Nanobody variants against a PRC-barrel domain-containing protein

The target is a PRC-barrel domain-containing protein, with the sequence MTDFMADSRNDLIASDRVEGTDVYNREGEHLGKIDNFMVEKRSGQVRYAVLSFGGFLGIGNDHYPLPWSVLTYDTDKGGYVIDLDKDVLDNAPRYAADARPDYDEAYGRNVYQYYGVVYPW

The starting nanobody, numbered sequentially along its chain, is QVQLQESGGGLVQAGGSLRLSCAAAGRSISTYDMGWFRQAPGKEREFVGTMYSALGDTYYADSVKGRFIISRDNAKNTVYLQMNSLKPEDTAVYYCAAYKISLSTGEEYVYWGQGTQVTVSS

Predicted complex (target, then binder):
């Protein structure tokens, strides 16, 4: 990963500050909140942010696994922006909060492929 | 416009199995979340389960979890409910539903089938 070139800034955030952070689309509409993120047990690398939004016919809440790289923090909004087209979530991979899938390799490849992000693992 | 028609209902003995079909016409259901509901006489309609459109993730009501399986065949524009280990308490009219929301327009699309009767005898 490329380091900062001229200035050093605090590039770290505590996990409990990420969780519950608001998420917006490019148009500035509030979508939902970061529910959690999925971290590889051995390396500590964050593989997914999990957005909480919606629900099937108002039943429960949906979780949207997102590759971390599709999120950009916006200091003016105090939250994350999904740096993708506004309709990207209409058909995005999602599951009911109470029925989390196994995040195995096949699942991860499908999620990353949907967002057009290279699956590095 | 999506038109949904359930079939495959009938009379079955407790412990038996049935497979319900929900055939769609008018539009492809490939981008719709598809669900099953049921309504027993004198009771309100209750959620049975859903299959999300994208990766086929499923979610079931506790009362049917482990016994019912939703599947989808997009080529036939049909969703199925495989019901195993049936109990008299599963007796109801079963309804198929299709749900989609367009976040770009804010429009919700909800379609219901007409239902198929399932009767489980002891």
């Amino acid at each position: 990963m490329t380091d900062f070139m001229a200035d050093s800034r605090n590039d770290l955030i505590a996990s409990d500050r990420v969780e519950g952070t608001d998420v917006y689309n490019r148009e500035g509409e509030h979508l939902g909140k970061i529910d959690n993120f999925m971290v590889e047990k051995r390396s500590g690398q964050v593989r997914y942010a999990v957005l909480s939004f919606g629900g099937f016919l108002g039943i429960g809440n949906d979780h949207y696994p997102l590759p971390w790289s599709v999120l950009t923090y916006d200091t003016d909004k105090g939250g994350y922006v999904i740096d993708l087209d506004k309709d990207v979530l209409d058909n995005a991979p999602r599951y009911a909060a109470d029925a989390r899938p196994d995040y195995d390799e096949a699942y991860g490849r499908n999620v990353y492929q949907y967002y057009g992000v290279v699956y590095p693992w | 416009q999506v038109q949904l028609q359930e079939s495959g209902g009938g009379l079955v003995q407790a412990g038996g199995s049935l497979r319900l079909s929900c055939a769609a016409a008018g539009r492809s259901i490939s981008t719709y979340d598809m669900g099953w509901f049921r309504q027993a006489p004198g009771k309100e309609r209750e959620f049975v389960g859903t299959m999300y459109s994208a990766l086929g993730d499923t979610y079931y009501a506790d009362s049917v979890k482990g016994r019912f399986i939703i599947s989808r065949d997009n080529a036939k524009n049909t969703v199925y409910l495989q019901m195993n280990s049936l109990k008299p308490e599963d007796t109801a009219v079963y309804y198929c539903a299709a749900y989609k929301i367009s976040l770009s327009t804010g429009e919700e699309y909800v379609y219901w089938g007409q239902g198929t009767q399932v009767t489980v005898s002891s």

All structures and binding outcomes here are computed, and none has been tested by experiment.

The first variant combines A54->R and D57->V in the binder's CDR2, and is predicted to bind far worse than the starting design. R54 keeps alanine's contact with target P93, reaches Y114 and hydrogen bonds to the N91 backbone. V57 stays against target Y95 and adds P101. The added contacts do not explain the loss, and neither replacement can be singled out.

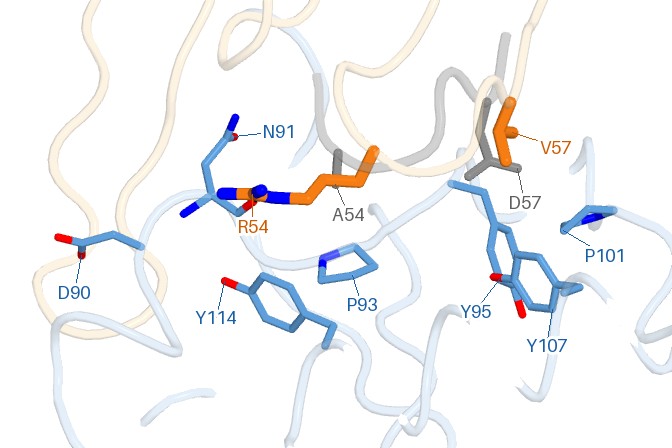
A54->R and D57->V near target N91, P93, Y95 and P101, with old side chains gray, new ones orange and target residues blue. In every panel, a dashed line is a polar contact in that particular model; only those that persist from model to model count as bonds in the text.

With G106->H in CDR3, predicted affinity increases. Glycine makes no steady contact, whereas the histidine ring rests against target F53, probably covering more of that hydrophobic side chain. This variant becomes the running best.

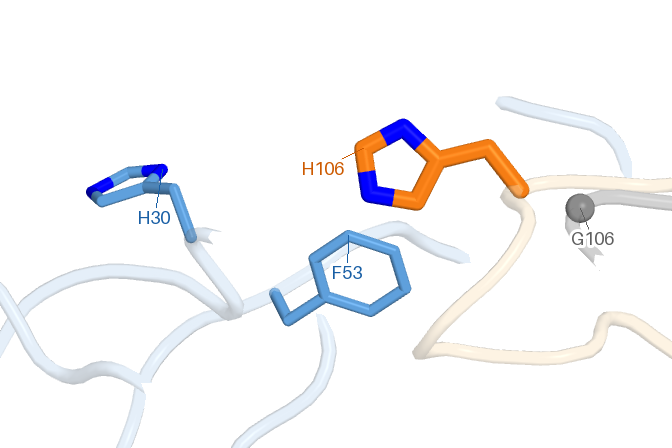
G106->H near target H30 and F53, with the old binder superimposed on the new pose.

D57->Y in CDR2 brings a large predicted loss. The tyrosine gives up aspartate's contact with target Y95 and lies against P101 and Y107 instead. A large ring may fit poorly here, even though it finds new partners.

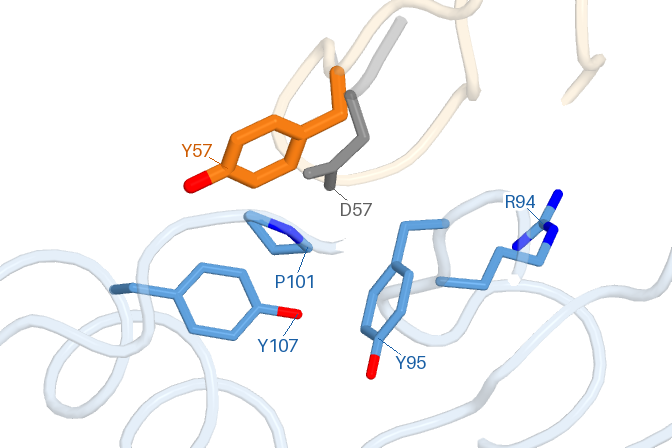
D57->Y beside target R94, Y95, P101 and Y107.

Computed binding goes down sharply with Y52->L, also in CDR2. In the running best, the tyrosine hydrogen bonds to target D62 and sits against D62, R94, Y95 and A96. The leucine variant cannot be placed reliably, so its contacts are unknown. Leucine has neither the hydroxyl nor the flat ring, and either could matter.

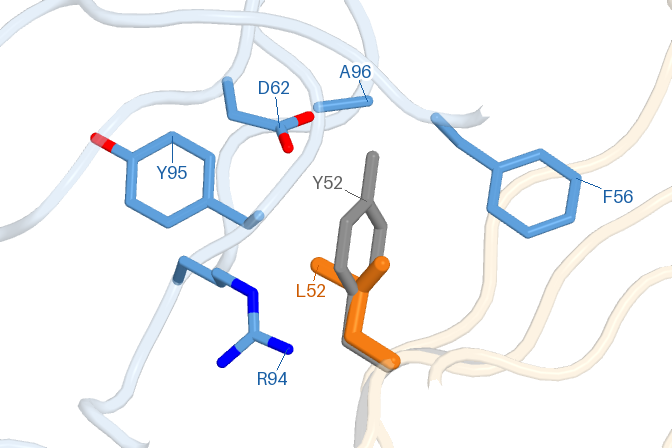
Y52->L, overlaid on the earlier design's pose, near target D62, R94, Y95 and A96.

The variant with K100->Y in CDR3 is predicted to bind much worse. Lysine only grazes target N91, while tyrosine touches D90 and hydrogen bonds to it. Other contacts shift, with binder T31 leaving target N91 and binder D33 leaving target F56. That rearrangement, or the removal of a positive charge near an acidic residue, may outweigh the new bond.

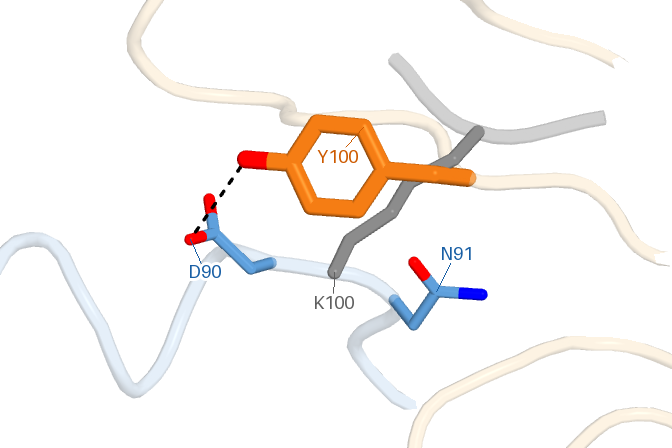
K100->Y beside target D90 and N91.

Pairing L55->G with D57->N in CDR2 gives a large predicted loss. Leucine lies against target P93, Y107 and N110, and glycine holds none of these contacts. N57 remains on target Y95 and adds a hydrogen bond to the R94 backbone. Stripping away the hydrophobic side chain is the likelier cause, though this variant does not separate the two.

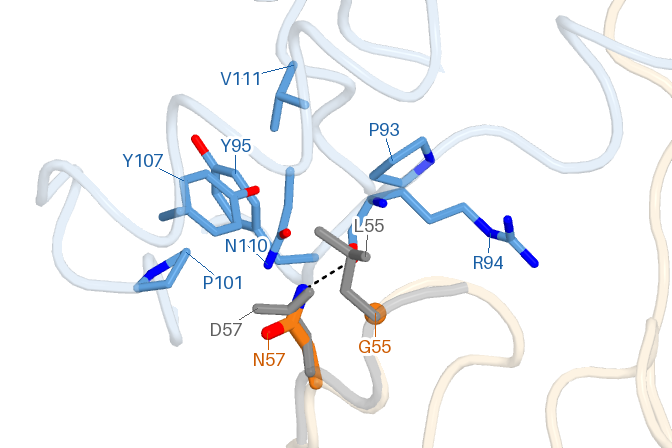
L55->G and D57->N near target P93, R94, Y95, Y107 and N110.

Predicted affinity decreases steeply when Y59->E in CDR2 accompanies Y99->W in CDR3. Binder Y59 normally covers target A96, D98 and A99, and binder Y99 meets target F56 and L57. No dependable pose emerges for the variant. Glutamate might be repelled by D98, and tryptophan might be too large, but their separate effects are unknown.

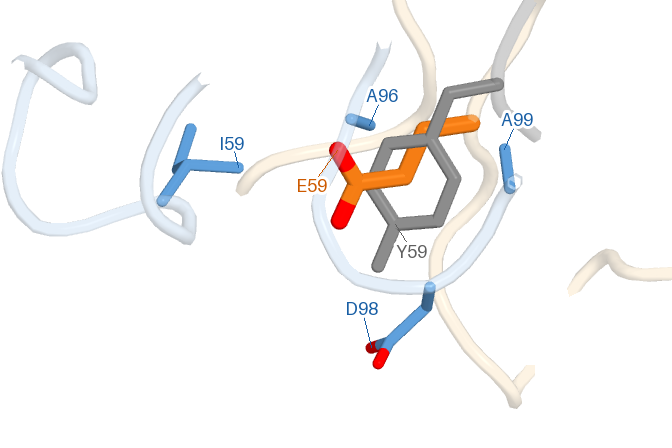
Y59->E beside target I59, A96, D98 and A99.

With D57->W in CDR2, computed binding goes down by a wide margin. Tryptophan extends the contact with target Y95 to R94, P101 and Y107, while binder L55 loses its own contact with Y107. Taken with the tyrosine result, this suggests that large aromatics crowd this position, however much of the target they touch.

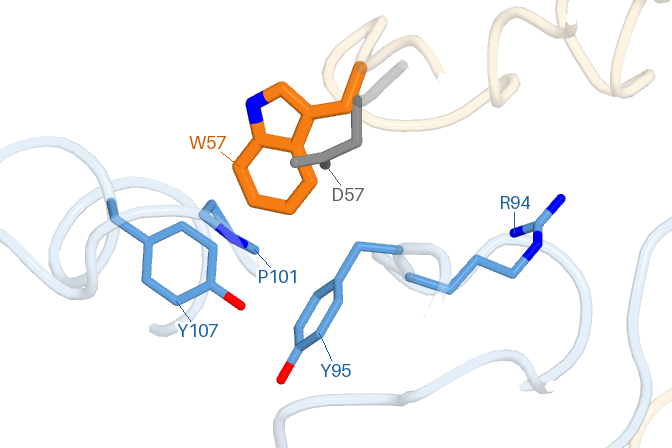
D57->W among target R94, Y95, P101 and Y107.

I101->V in CDR3 leaves predicted affinity about the same. Both side chains touch target F53, so isoleucine's extra carbon seems to add little. The running best keeps I101.

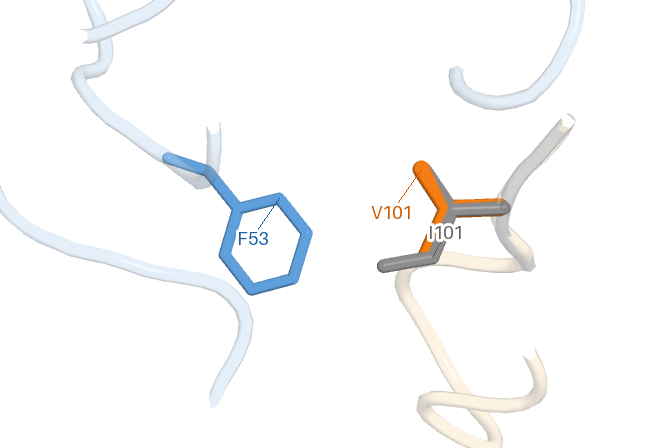
I101->V beside target F53.

Computed binding also holds steady with I101->R. Arginine keeps the contact with target F53 and hydrogen bonds to Y64, but binder L103 loses target Y64 and binder H106 loses target F53. These changes may offset one another. The position appears tolerant, and isoleucine stays.

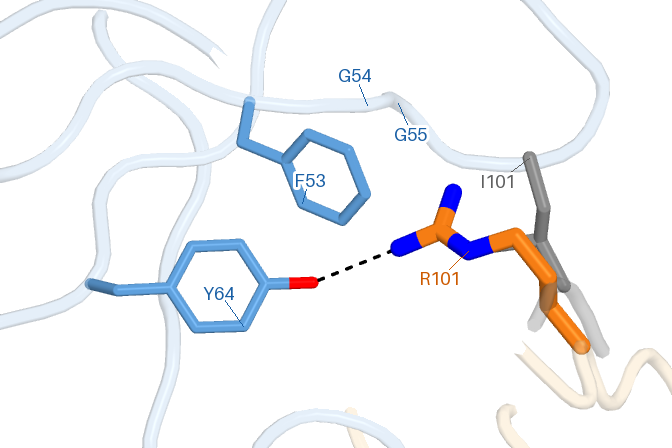
I101->R near target F53, G54, G55 and Y64.

L55->F in CDR2 yields a predicted gain. Phenylalanine retains leucine's contacts with target P93, Y107 and N110 and also reaches V111, so the ring probably fills this largely nonpolar patch more fully. In CDR3, binder S102 gains a hydrogen bond to target D90, and binder L103 picks up target L31 and L51. The running best now carries F55 and H106.

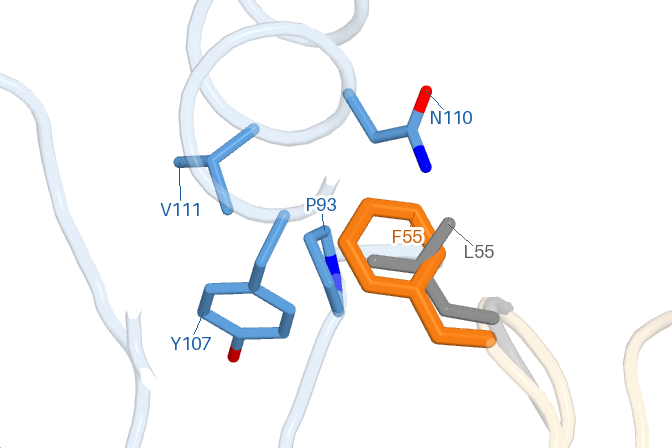
L55->F against target P93, Y107, N110 and V111.

A variant with D57->N in CDR2 and S104->V in CDR3 is predicted to bind better. Asparagine trades the packing against target Y95 for a hydrogen bond to the R94 backbone, which its amide can donate and aspartate cannot. Serine only brushes the target, whereas valine settles against E29, K86 and L89. Binder Y59 and Y99 also gain hydrogen bonds, to target D98 and the target G55 backbone respectively. Either replacement could contribute, and both enter the running best.

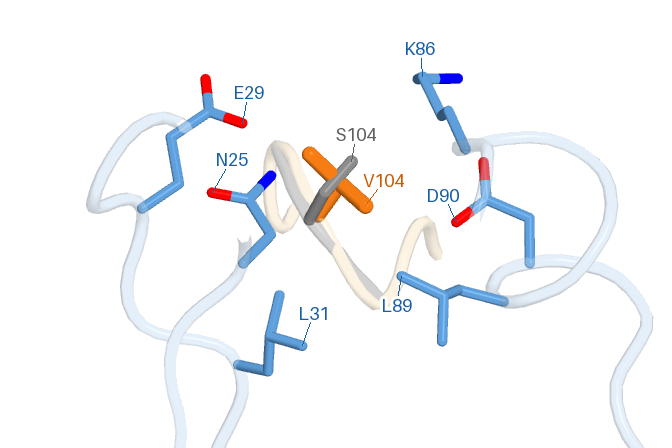
S104->V near target N25, E29, L31, K86, L89 and D90.

Predicted affinity decreases with N57->V in CDR2. Valine touches target Y95, but its side chain cannot hydrogen bond to the R94 backbone. Since this is the only replacement, asparagine is favored over valine here, plausibly because of that bond.

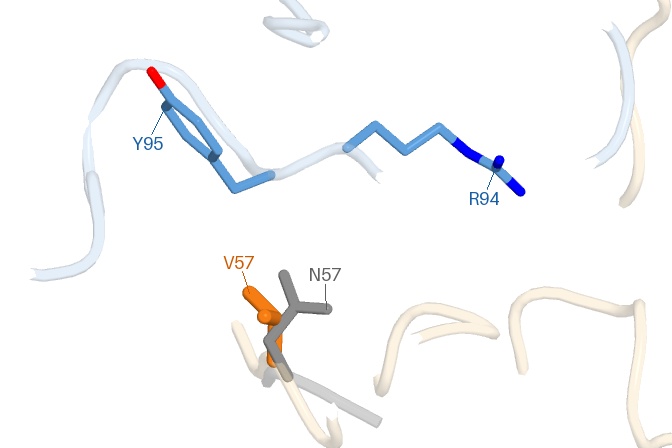
N57->V beside target R94 and Y95.

Together, F55->L in CDR2 and H106->L in CDR3 produce a large predicted loss. L55 no longer reaches target V111. L106 touches target F53 and E29, but lacks the hydrogen bond that histidine makes to the H30 backbone in the running best. Binder L103 and V104 gain backbone bonds to target N25 while losing L51 and L89 respectively. Undoing the earlier gain from F55 probably accounts for some of the loss, and the share due to L106 is unknown.

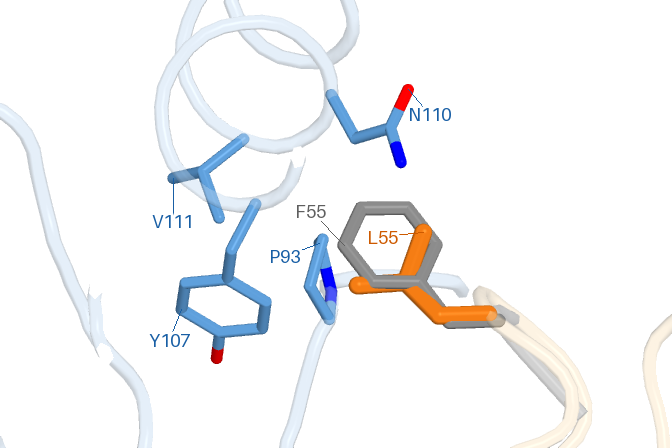
F55->L near target P93, Y107, N110 and V111.

For A54->G in CDR2 with Y99->K in CDR3, computed binding goes down. Glycine gives up alanine's contact with target P93. Lysine preserves the bond to the target G55 backbone and the contact with F56, but loses L57. In the binder framework, F37 lets go of target L57 and I59, and F47 of target F56. A looser grip on this hydrophobic loop is a plausible cause, although either replacement may be responsible.

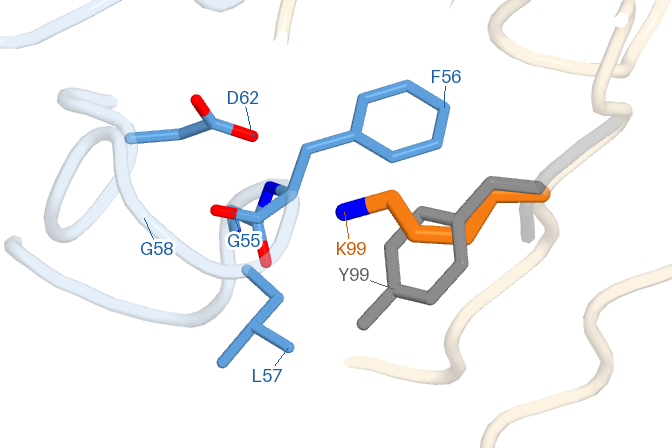
Y99->K beside target G55, F56, L57, G58 and D62.

The Y52->A variant in CDR2 is predicted to bind far worse. Alanine only skims target R94, losing the hydrogen bond to D62 and the broad contact made by the ring. Binder F47 and T50 also come away from target F56, and binder N57 loses its bond to the R94 backbone. Along with the leucine result, this suggests that Y52 anchors the surrounding interface.

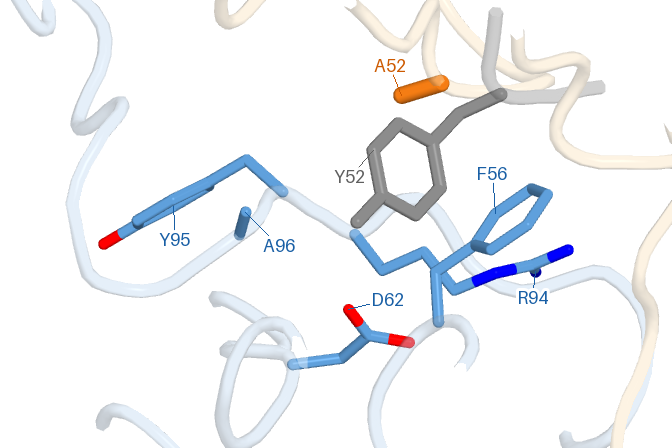
Y52->A near target F56, D62, R94, Y95 and A96.

A97->P in CDR3 makes little difference to predicted affinity. Proline presses against target F56 and L57, which alanine hardly reaches. Other binder residues already cover both, which may be why the closer contact adds nothing evident. Alanine is retained.

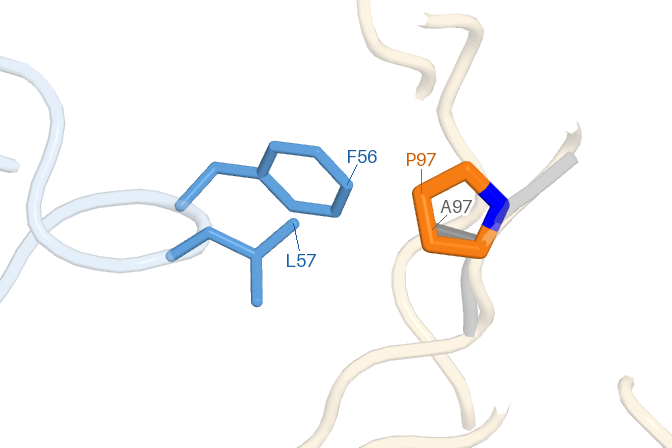
A97->P beside target F56 and L57.

The best design overall carries L55->F, D57->N, S104->V and G106->H. It has a confidently modelled interface and is predicted to bind far better than the starting nanobody. Its sequence is QVQLQESGGGLVQAGGSLRLSCAAAGRSISTYDMGWFRQAPGKEREFVGTMYSAFGNTYYADSVKGRFIISRDNAKNTVYLQMNSLKPEDTAVYYCAAYKISLVTHEEYVYWGQGTQVTVSS

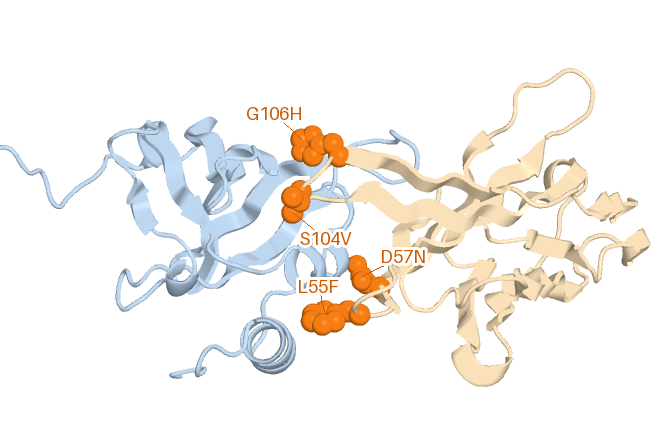
The final complex, with the target pale blue, the binder pale orange and side chains that differ from the start as orange spheres.

The predictions favor a binder that covers the target's hydrophobic F56, L57 and I59 loop, here using framework F37, F47 and W112 together with Y99 and V110. In CDR2 they favor tyrosine at 52 to bond with target D62, phenylalanine at 55 to fill the patch formed by target P93, Y107, N110 and V111, and a compact amide at 57 to bond with the target R94 backbone. Binder D33 forms a salt bridge with target R94 and binder Y59 bonds to target D98, though neither is varied alone.

In CDR3, the favored design sets L103 among target L31, L51, F53, Y64 and L89, puts a small hydrophobic side chain at 104, and places histidine at 106 against target F53. Binder position 101 tolerates valine or arginine, and 97 tolerates proline. The predictions argue against leucine or alanine at 52, large aromatics or valine at 57, and tyrosine at 100. Glycine at 54 or 55, arginine at 54, glutamate at 59, lysine or tryptophan at 99 and leucine at 106 occur only in pairs with a predicted loss, so the case against each is weaker.